Substitutions in a nanobody against the YchJ-like middle NTF2-like domain-containing protein of Alteromonas

The target is the YchJ-like middle NTF2-like domain-containing protein from Alteromonas, and the sequence used may be one domain of it. The binder is a nanobody of 121 residues. Both chains are numbered sequentially from their first residue. All structures and all binding effects described here were computed, and none was measured.

Target sequence: MLCFCCSNKPYSECCEPKHTGATIAESAQALMRSRFSAYCLSNWAYILKTYAKKQRASLSEQALEESASGTKWLALSVFPPSAKAQQSSVTTEQVEFKAYYAVNHKPYLMHETSDFVMEDNEWRYTTGIMHSDSGLLKTGRNDPCFCGSGKKFKQCCLKRI

Starting design: QVQLQESGGGLVQPGGSLRLSCAASGRDFSRYLMSWFRQAPGKEREFVATALRSEGKAFYADSVQGRFTVSRDNAKNTVYLQMNSLKPEDTAVYYCAIHELLLGISEYDYWGQGTQVTVSS

The predicted pose of the binder on its target:
């Protein structure tokens, strides 16, 4: 099956090795993709262990599961570094992405620039800043689907909502 | 406009008890996580407890497990923290926080102004 992170690679060749522990994420972007796939699979142990230590202290698998309850993850688009991004360093990196999801049969956009830090030689997620275009999507039935499939919304993600 | 108001803080002797309340207004928070944090002088703010959306479910920091109980009343948009067997190290300003935790966001959206708890003999 294709990977949930929308990389267009098989899951077994993309995020699965990170989830099983066979490999570690090679970059903040790879970690972001692997975390999105983990949300799709309800792999809360992976989500929790990939948070930085400070943020992990206030989280649990149960809290993550409850927060995600009723959410269907539709698509992910990960951007190259933006012109507004500050200079990356060896131990810090930002990733800008758009995540598309559904709640109560309505589609939403989460547009975030996320901060990642290097801890114990592994990338970890800390927090992010939500962009102002986030929120309820008003995609028309005949509009191109936001997932990038090339299909109309009514023939693609609308069916999954 | 969202507002959070903590109350119930005060001075108590070691071994004593206090109950904190946080009243939220401005919207229905029944689907949100409602949490308590604390900050002692010169220290970073630290997690204490979360009342989960599921009735009766909660998550606690190790340092307070078994001594503190968090609960919520969704009809009143209020979260409570019952603090028992209080110790001097529990002395801090206690903050209420509310968050809809989703992918990529771990920061709490709304914070109260805090209430002081002092545990001393």
């Amino acid at each position: 099956m294709l990977c949930f992170c929308c990389s267009n690679k098989p899951y077994s060749e993309c995020c699965e090795p990170k989830h099983t522990g066979a490999t570690i994420a090679e970059s903040a972007q790879a970690l972001m993709r692997s975390r999105f796939s983990a949300y799709c699979l309800s792999n809360w142990a992976y989500i929790l262990k990939t948070y930085a230590k400070k943020q992990r202290a206030s989280l649990s698998e149960q809290a993550l599961e409850e927060s995600a309850s009723g959410t269907k993850w539709l698509a992910l688009s990960v951007f190259p570094p933006s012109a507004k991004a500050q200079q990356s360093s060896v131990t810090t990196e930002q990733v800008e992405f758009k995540a598309y999801y559904a709640v109560n049969h309505k589609p939403y956009l989460m547009h975030e620039t996320s901060d990642f830090v290097m801890e114990d030689n592994e990338w970890r997620y800390t927090t992010g800043i939500m962009h102002s275009d986030s929120g309820l999507l008003k995609t028309g039935r005949n509009d191109p689907c936001f997932c990038g499939s090339g299909k109309k919304f009514k023939q693609c993600c609308l069916k999954r909502i | 406009q969202v507002q959070l108001q903590e109350s119930g803080g005060g001075l108590v002797q070691p071994g004593g008890s206090l109950r904190l309340s946080c009243a939220a207004s401005g919207r229905d928070f029944s689907r949100y996580l409602m949490s308590w944090f604390r900050q002692a002088p010169g220290k970073e703010r630290e997690f204490v407890a979360t009342a989960l959306r599921s009735e009766g479910k909660a998550f606690y920091a190790d340092s307070v497990q078994g001594r503190f109980t968090v609960s919520r009343d969704n009809a009143k948009n209020t979260v409570y923290l019952q603090m028992n067997s209080l110790k001097p190290e529990d002395t801090a300003v206690y903050y209420c926080a509310i968050h809809e935790l989703l992918l990529g966001i771990s920061e709490y959206d709304y914070w109260g102004q805090g209430t002081q708890v002092t545990v001393s003999s």

In the starting model, CDR2 lay along a target helix. L52 packed against Q62, A63 and E66, while R53 and S54 hydrogen-bonded to E66. F59, also in CDR2, covered S58, L59 and S60. Framework residues F37 and F47 rested on A57 and S58, and E44 formed a salt bridge with K54. CDR3 supplied the rest: L101 met L59 and S67, L103 sat among F36, Y39, W73 and M110, I105 touched M110 and M130, and the backbones of G104 and I105 hydrogen-bonded to Y125.

The first design combined L52F, L102A and L103P. L52 packed on Q62, A63 and E66 of the target, L102 on M110, and L103 on F36, Y39, W73 and M110. Predicted binding was much weaker, and the starting design remained the working design. The model gave no trustworthy placement for the three new residues. Loss of nonpolar surface at 102 and the rigidity of proline at 103 may have contributed, but the three effects cannot be separated.

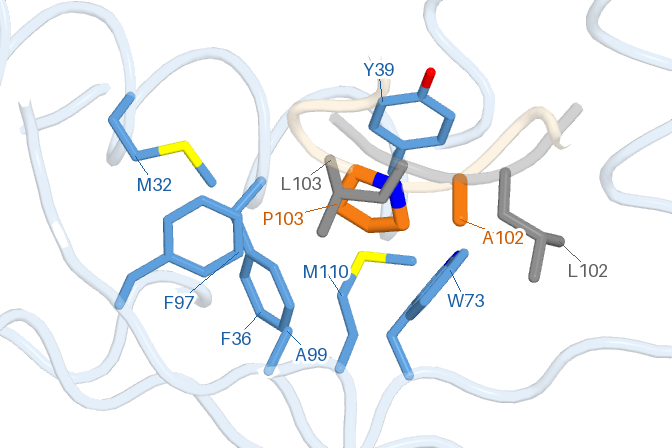
Close-up of L103P and L102A near target residues M32, F36, Y39, W73, F97, A99 and M110, with the old side chains gray, the new ones orange and the target blue. Dashes in these pictures mark polar contacts in a single prediction; only those that persist from model to model count as bonds in the text.

The next substitution was H99L, in CDR3, where the histidine had no steady contact with the target. The change is predicted to strengthen binding, and L99 was carried forward. The leucine made no steady contact either. S106 of the binder newly packed on Q55, but the contacts do not otherwise explain the gain.

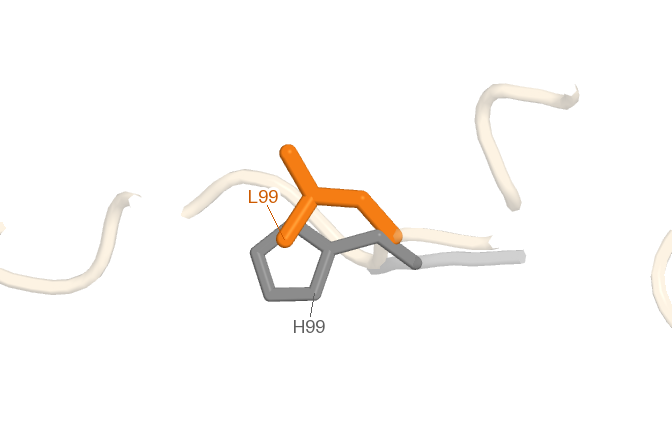
Close-up of H99L, with no target residue close enough to be drawn.

S106H followed. S106, in CDR3, packed on Y51 and Q55, and its side chain hydrogen-bonded to the backbone of T126. Predicted binding was essentially unchanged, and S106 was retained. H106 packed on Y51 and L59 but lost Q55 and the hydrogen bond, and E107 no longer packed on T127. The new contact with L59 may roughly have offset these losses.

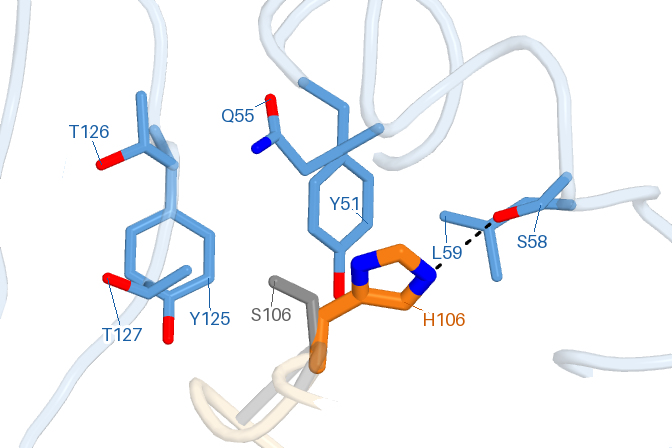
Close-up of S106H near target residues Y51, Q55, S58, L59, Y125, T126 and T127.

L103I and Y108K were then introduced together. L103 packed on M32, F36, Y39, W73 and M110, while Y108 only grazed S58. This design is predicted to bind more weakly, and neither substitution was kept. I103 held Y39, W73 and M110 but lost M32 and F36, and K108 had no steady contact. Contacts made by F47, L101 and G104 with A57, L64 and Y125 also disappeared. Reduced nonpolar packing is a likely factor, though the pair was not separated.

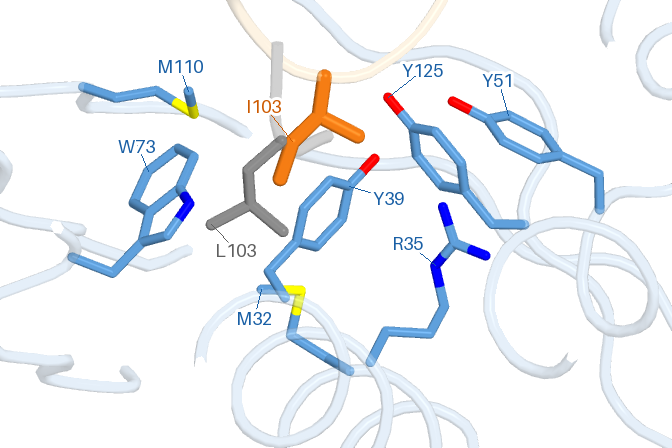
Close-up of L103I near target residues M32, R35, Y39, Y51, W73, M110 and Y125.

G104Q placed a long polar side chain in the middle of CDR3, where glycine had offered only a backbone hydrogen bond to Y125. Predicted binding was improved, and Q104 entered the working design. The glutamine packed on M32, Y39 and Y125 and hydrogen-bonded to R35 and S114. The backbone of L103 gained a hydrogen bond to Y39, while F47 lost A57 and S106 lost Q55. The likely reason is that an uncharged polar side chain can satisfy polar groups that glycine leaves unmet.

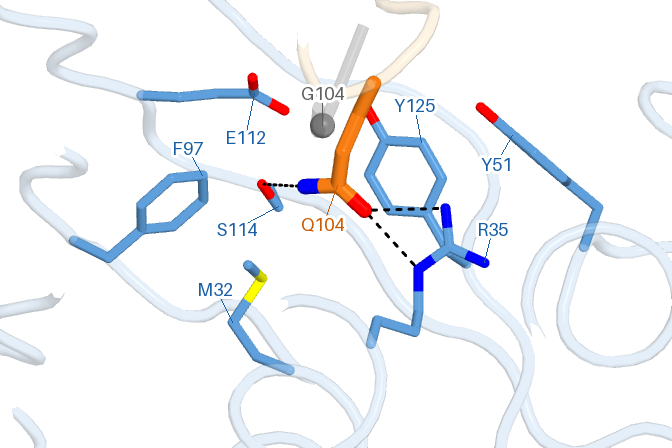
Close-up of G104Q near target residues M32, R35, Y51, F97, E112, S114 and Y125.

The following design carried L52I, E107D and Y108R. L52 packed on Q62, A63 and E66, E107 packed on and hydrogen-bonded to T127, and Y108 lightly touched S58. Predicted binding was greatly reduced, so all three were dropped. None of the new residues had a dependable modelled position. The shorter acid at 107 might reach T127 less well, but no single substitution can be blamed.

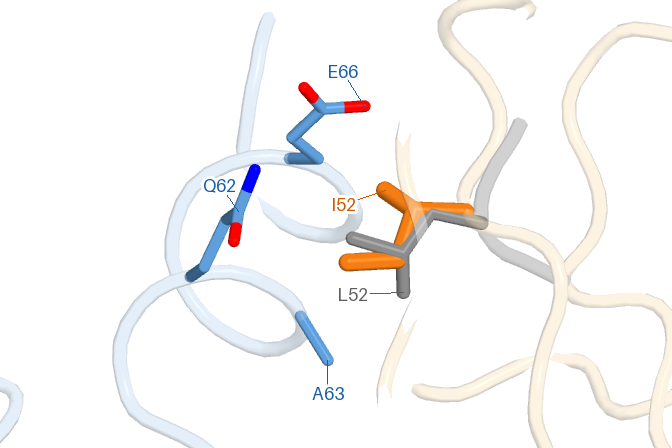
Close-up of L52I near target residues Q62, A63 and E66.

Y32H, in CDR1, was paired with L102I, in CDR3. Y32 made no steady contact, and L102 had only a marginal one with M110. The pair is predicted to bind more tightly, and both substitutions were carried forward. H32 still had no steady contact, and I102 lay at the margin of Y101 and M110. Elsewhere, L33 gained A63 and I105 gained M130. That extra nonpolar packing may have helped, but the contacts do not show which substitution mattered.

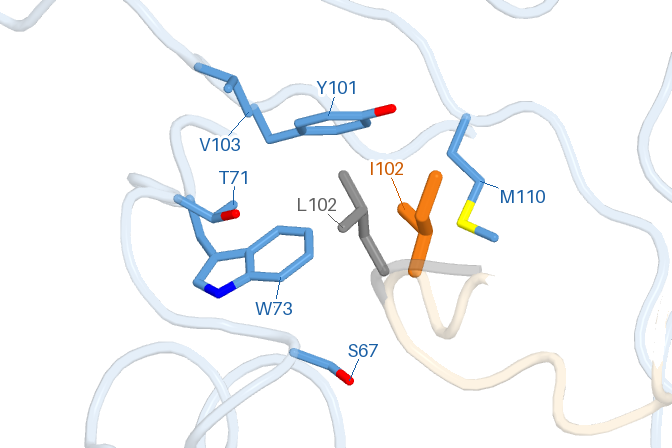
Close-up of L102I near target residues S67, T71, W73, Y101, V103 and M110.

R53F, L101T and Y108R came next as a set. R53 packed on E66 and hydrogen-bonded to it through its backbone, while its side chain hydrogen-bonded to the backbone of E66. L101 packed on L64 and S67, and Y108 brushed S58. Binding was predicted to be far weaker, and the working design stood. The three new residues could not be placed reliably. Phenylalanine cannot replace arginine's charge beside E66, and threonine offers less nonpolar surface than leucine, but the contributions remain unresolved.

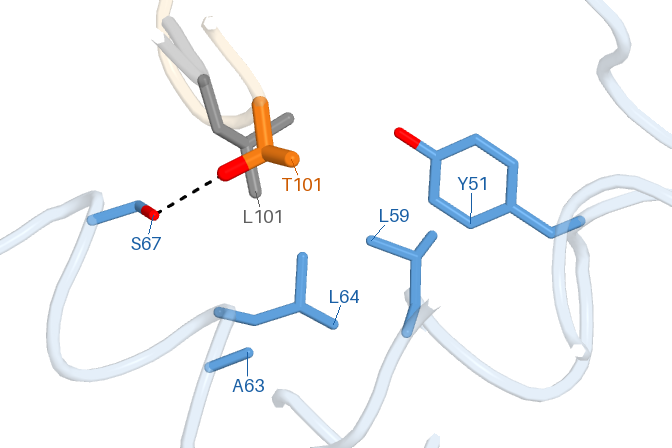
Close-up of L101T near target residues Y51, L59, A63, L64 and S67.

Q104G then returned glycine to position 104. By this stage Q104 packed on M32, Y39 and Y125, and hydrogen-bonded to R35, E112 and S114, with a further backbone hydrogen bond to Y51. Predicted binding was weaker, and Q104 stayed. G104 kept only a backbone hydrogen bond, to Y125. L101 gained L59, but the backbone of L103 lost its hydrogen bond to Y39. The missing polar side chain is the probable cause.

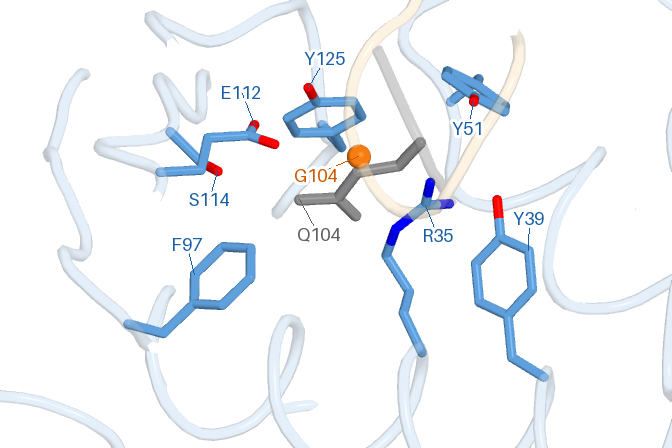
Close-up of Q104G near target residues R35, Y39, Y51, F97, E112, S114 and Y125.

Q104V tested a nonpolar side chain at the same place, against the same glutamine contacts. It is predicted to weaken binding greatly and was not adopted. V104 packed on M32, F97 and Y125, and its backbone hydrogen-bonded to Y125, as did that of I105. The bonds to R35, E112 and S114 were gone, and L103 lost F97. Valine's side chain cannot hydrogen-bond, so it probably left those polar groups unsatisfied.

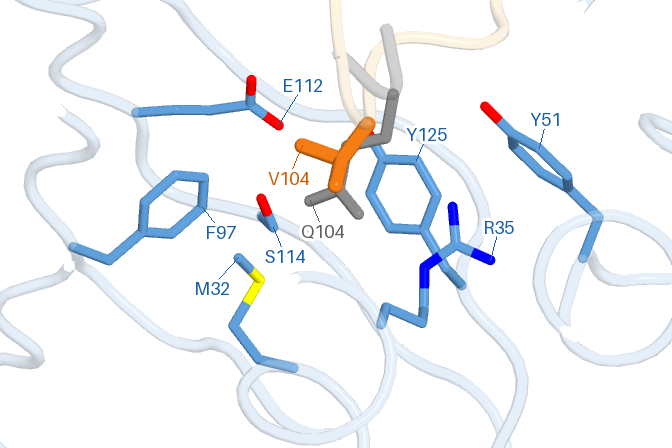
Close-up of Q104V near target residues M32, R35, Y51, F97, E112, S114 and Y125.

S106L replaced a small polar residue that now packed only on Y51. Predicted binding was stronger, and L106 joined the working design. The leucine packed on Y51, Q55 and L59. Q104 also packed on E112 but no longer on Y39, E107 hydrogen-bonded to T127, and L33 and L101 lost A63 and L64. Leucine's greater nonpolar surface probably suits this patch, L59 in particular.

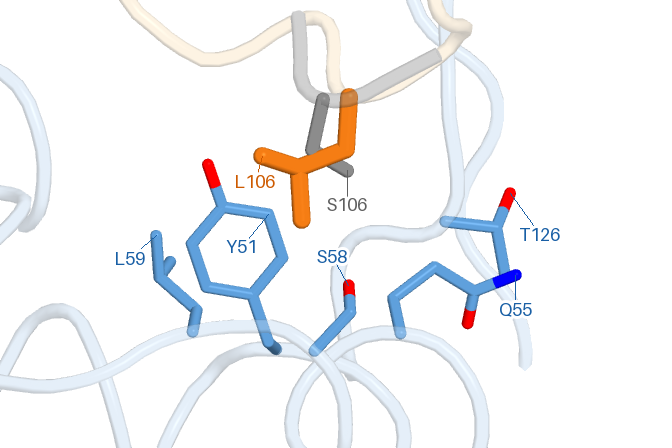
Close-up of S106L near target residues Y51, Q55, S58, L59 and T126.

K57N changed a CDR2 residue that made no steady contact. Predicted binding was about the same, and K57 was kept. N57 packed on Q62 and hydrogen-bonded to E66, while L33 gained A63 and L52 gained E66. Why these added contacts brought no predicted benefit is not evident from the model.

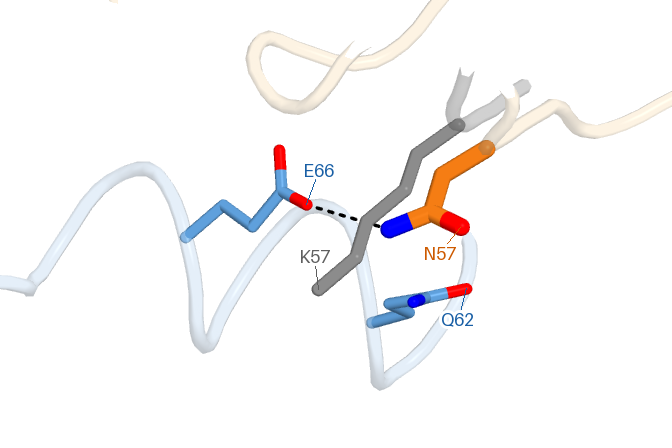
Close-up of K57N near target residues Q62 and E66.

L106I exchanged leucine, packed on Y51, Q55 and L59, for its isomer. The substitution is predicted to weaken binding, and L106 remained. I106 touched the same three residues. I105 exchanged M130 for M110, I102 lost Y101, and E107 lost its hydrogen bond to T127, while L52 gained E66 and Q104 gained Y39. Isoleucine's different shape may fit less well, although its own contacts do not show this.

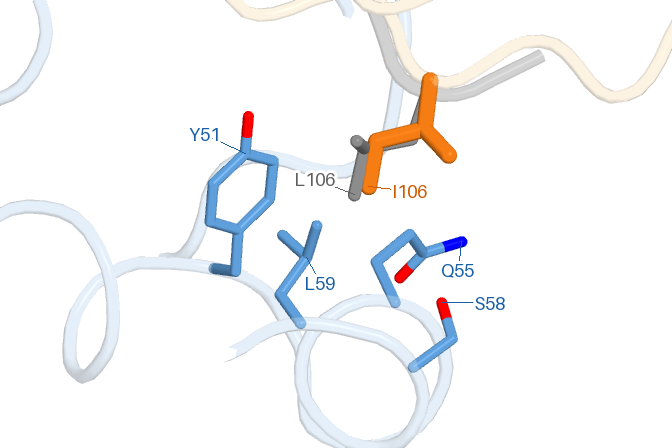
Close-up of L106I near target residues Y51, Q55, S58 and L59.

L52Y put an aromatic ring with a polar hydroxyl where leucine packed on Q62 and A63. Predicted binding fell sharply, and L52 was retained. Y52 nevertheless packed on Q62, A63 and E66 and hydrogen-bonded to S60. The contacts therefore do not explain the result; the larger, more polar side chain may simply suit this spot poorly.

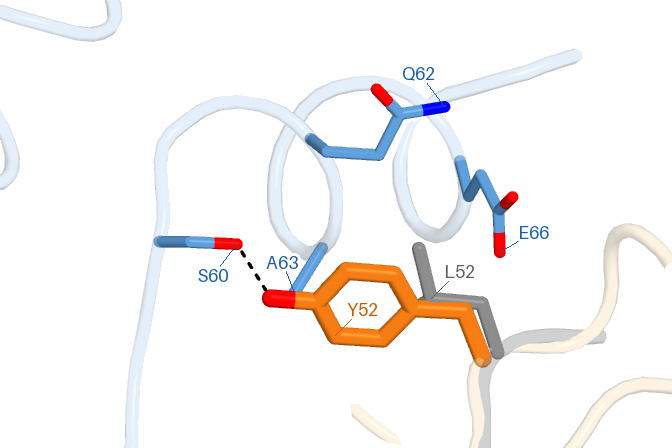
Close-up of L52Y near target residues S60, Q62, A63 and E66.

L106F set a flat aromatic ring in place of the leucine on Y51, Q55 and L59. Predicted binding was reduced, and the working design was unchanged. F106 met the same three residues, while Q104 gained Y39 and I105 gained M110. The contact pattern gives no reason for the loss, though the ring's bulk may be less well accommodated.

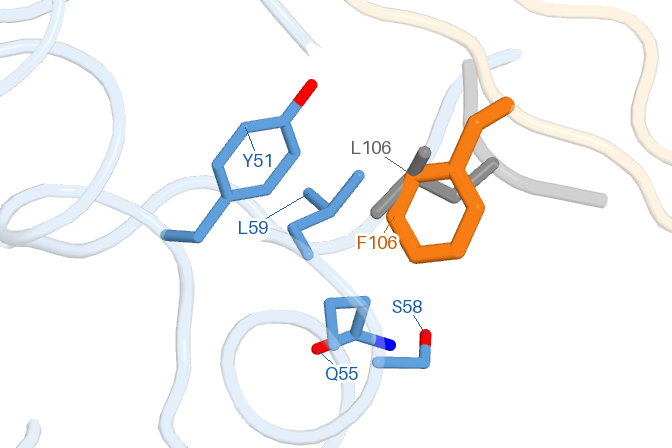
Close-up of L106F near target residues Y51, Q55, S58 and L59.

L33P, E55S and F59Y were combined in the next design. L33, in CDR1, skimmed A63 and S67; E55, in CDR2, had no steady contact; F59 packed on S58, L59 and S60. The combination is predicted to bind more tightly, and all three substitutions were carried forward. Y59 kept its packing, added A63, and hydrogen-bonded through its side chain to the backbone of S58. P33 only skirted E66, and S55 touched nothing steadily. L52 gained E66, Q104 gained Y39 and I105 exchanged M130 for M110, whereas I102 lost Y101 and L103 lost Y39. The tyrosine hydroxyl is a plausible contributor, but it was not isolated.

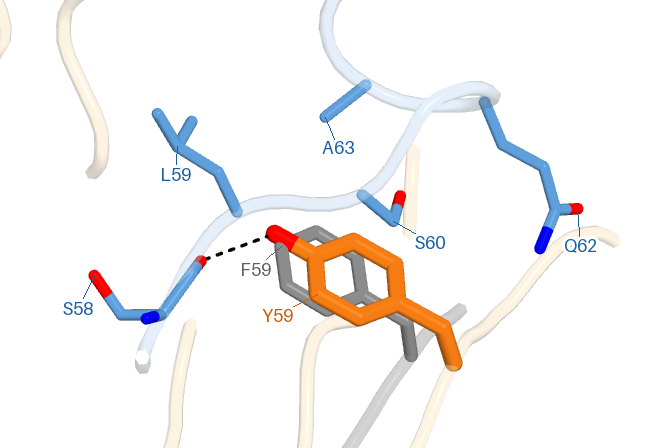
Close-up of F59Y near target residues S58, L59, S60, Q62 and A63.

I105V and L106T shortened two neighboring CDR3 side chains. I105 packed on M110, E112 and G128, and L106 on Q55 and L59. Predicted binding was weaker, and neither was kept. V105 held only G128, T106 packed on Y51 and L59, and Q104 lost its packing on E112. The loss of nonpolar surface is a likely reason, shared between the two positions.

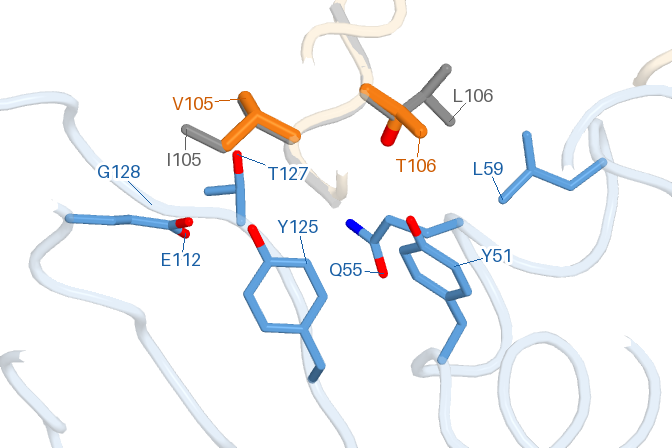
Close-up of I105V and L106T near target residues Y51, Q55, L59, E112, Y125, T127 and G128.

Q104G was also tested in this later working design, where Q104 packed on M32, Y39, E112 and Y125, hydrogen-bonded to R35, E112 and S114, and made a backbone hydrogen bond to Y51. Predicted binding was reduced, and the glutamine stayed. G104 retained only the backbone bond to Y51, and I105 lost M110. Loss of the polar side chain again fits the result.

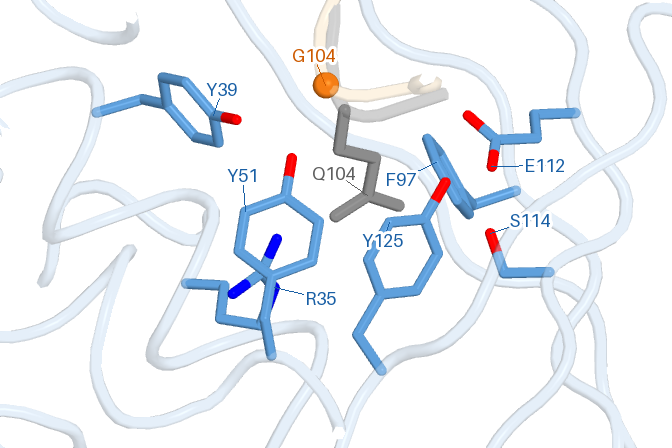
Close-up of Q104G near target residues R35, Y39, Y51, F97, E112, S114 and Y125.

The best design overall was therefore the one carrying Y32H, L33P, E55S, F59Y, H99L, L102I, G104Q and S106L. It is predicted to bind much more tightly than the starting design.

Final design: QVQLQESGGGLVQPGGSLRLSCAASGRDFSRHPMSWFRQAPGKEREFVATALRSSGKAYYADSVQGRFTVSRDNAKNTVYLQMNSLKPEDTAVYYCAILELILQILEYDYWGQGTQVTVSS

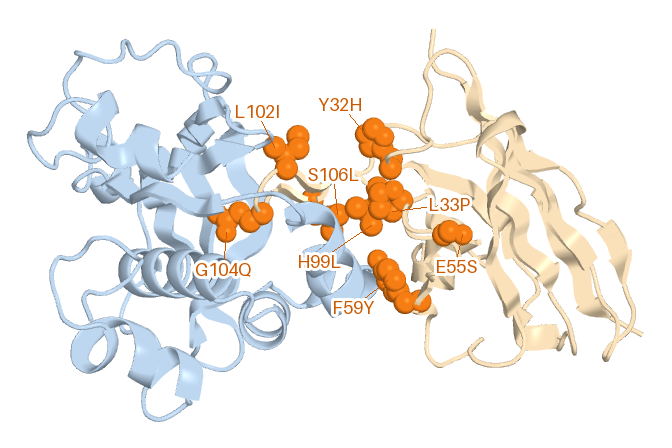
The whole final complex, with the target pale blue, the binder pale orange and the side chains that differ from the start shown as orange spheres.

For this target, the predictions favor a CDR3 that joins nonpolar packing to one well-placed polar side chain. The clearest case is position 104, where glutamine reaches R35, E112 and S114; glycine was predicted to be weaker each time it replaced glutamine, and valine much weaker. At 106, beside Y51, Q55 and L59, they favor leucine. Serine was weaker, histidine no better than serine, and isoleucine and phenylalanine were both weaker than leucine despite touching the same residues.

Leucine is also favored at 52, against Q62, A63 and E66. Tyrosine alone was strongly disfavored there, while phenylalanine and isoleucine appeared only in weaker combinations. Nonpolar residues at 101, 103 and 105 carry much of the remaining packing, and R53 and S54 hold E66 through hydrogen bonds. Evidence for keeping L101, L103, I105 and R53 comes only from combined substitutions, as does the support for tyrosine at 59, so it is less certain. Lysine or arginine at 108 likewise appeared only in weaker combinations.

The predictions advise against trimming the nonpolar CDR3 side chains or placing a purely nonpolar one at 104. They also caution against judging by contacts alone: H99L improved predicted binding without touching the target, while K57N added contacts and changed nothing.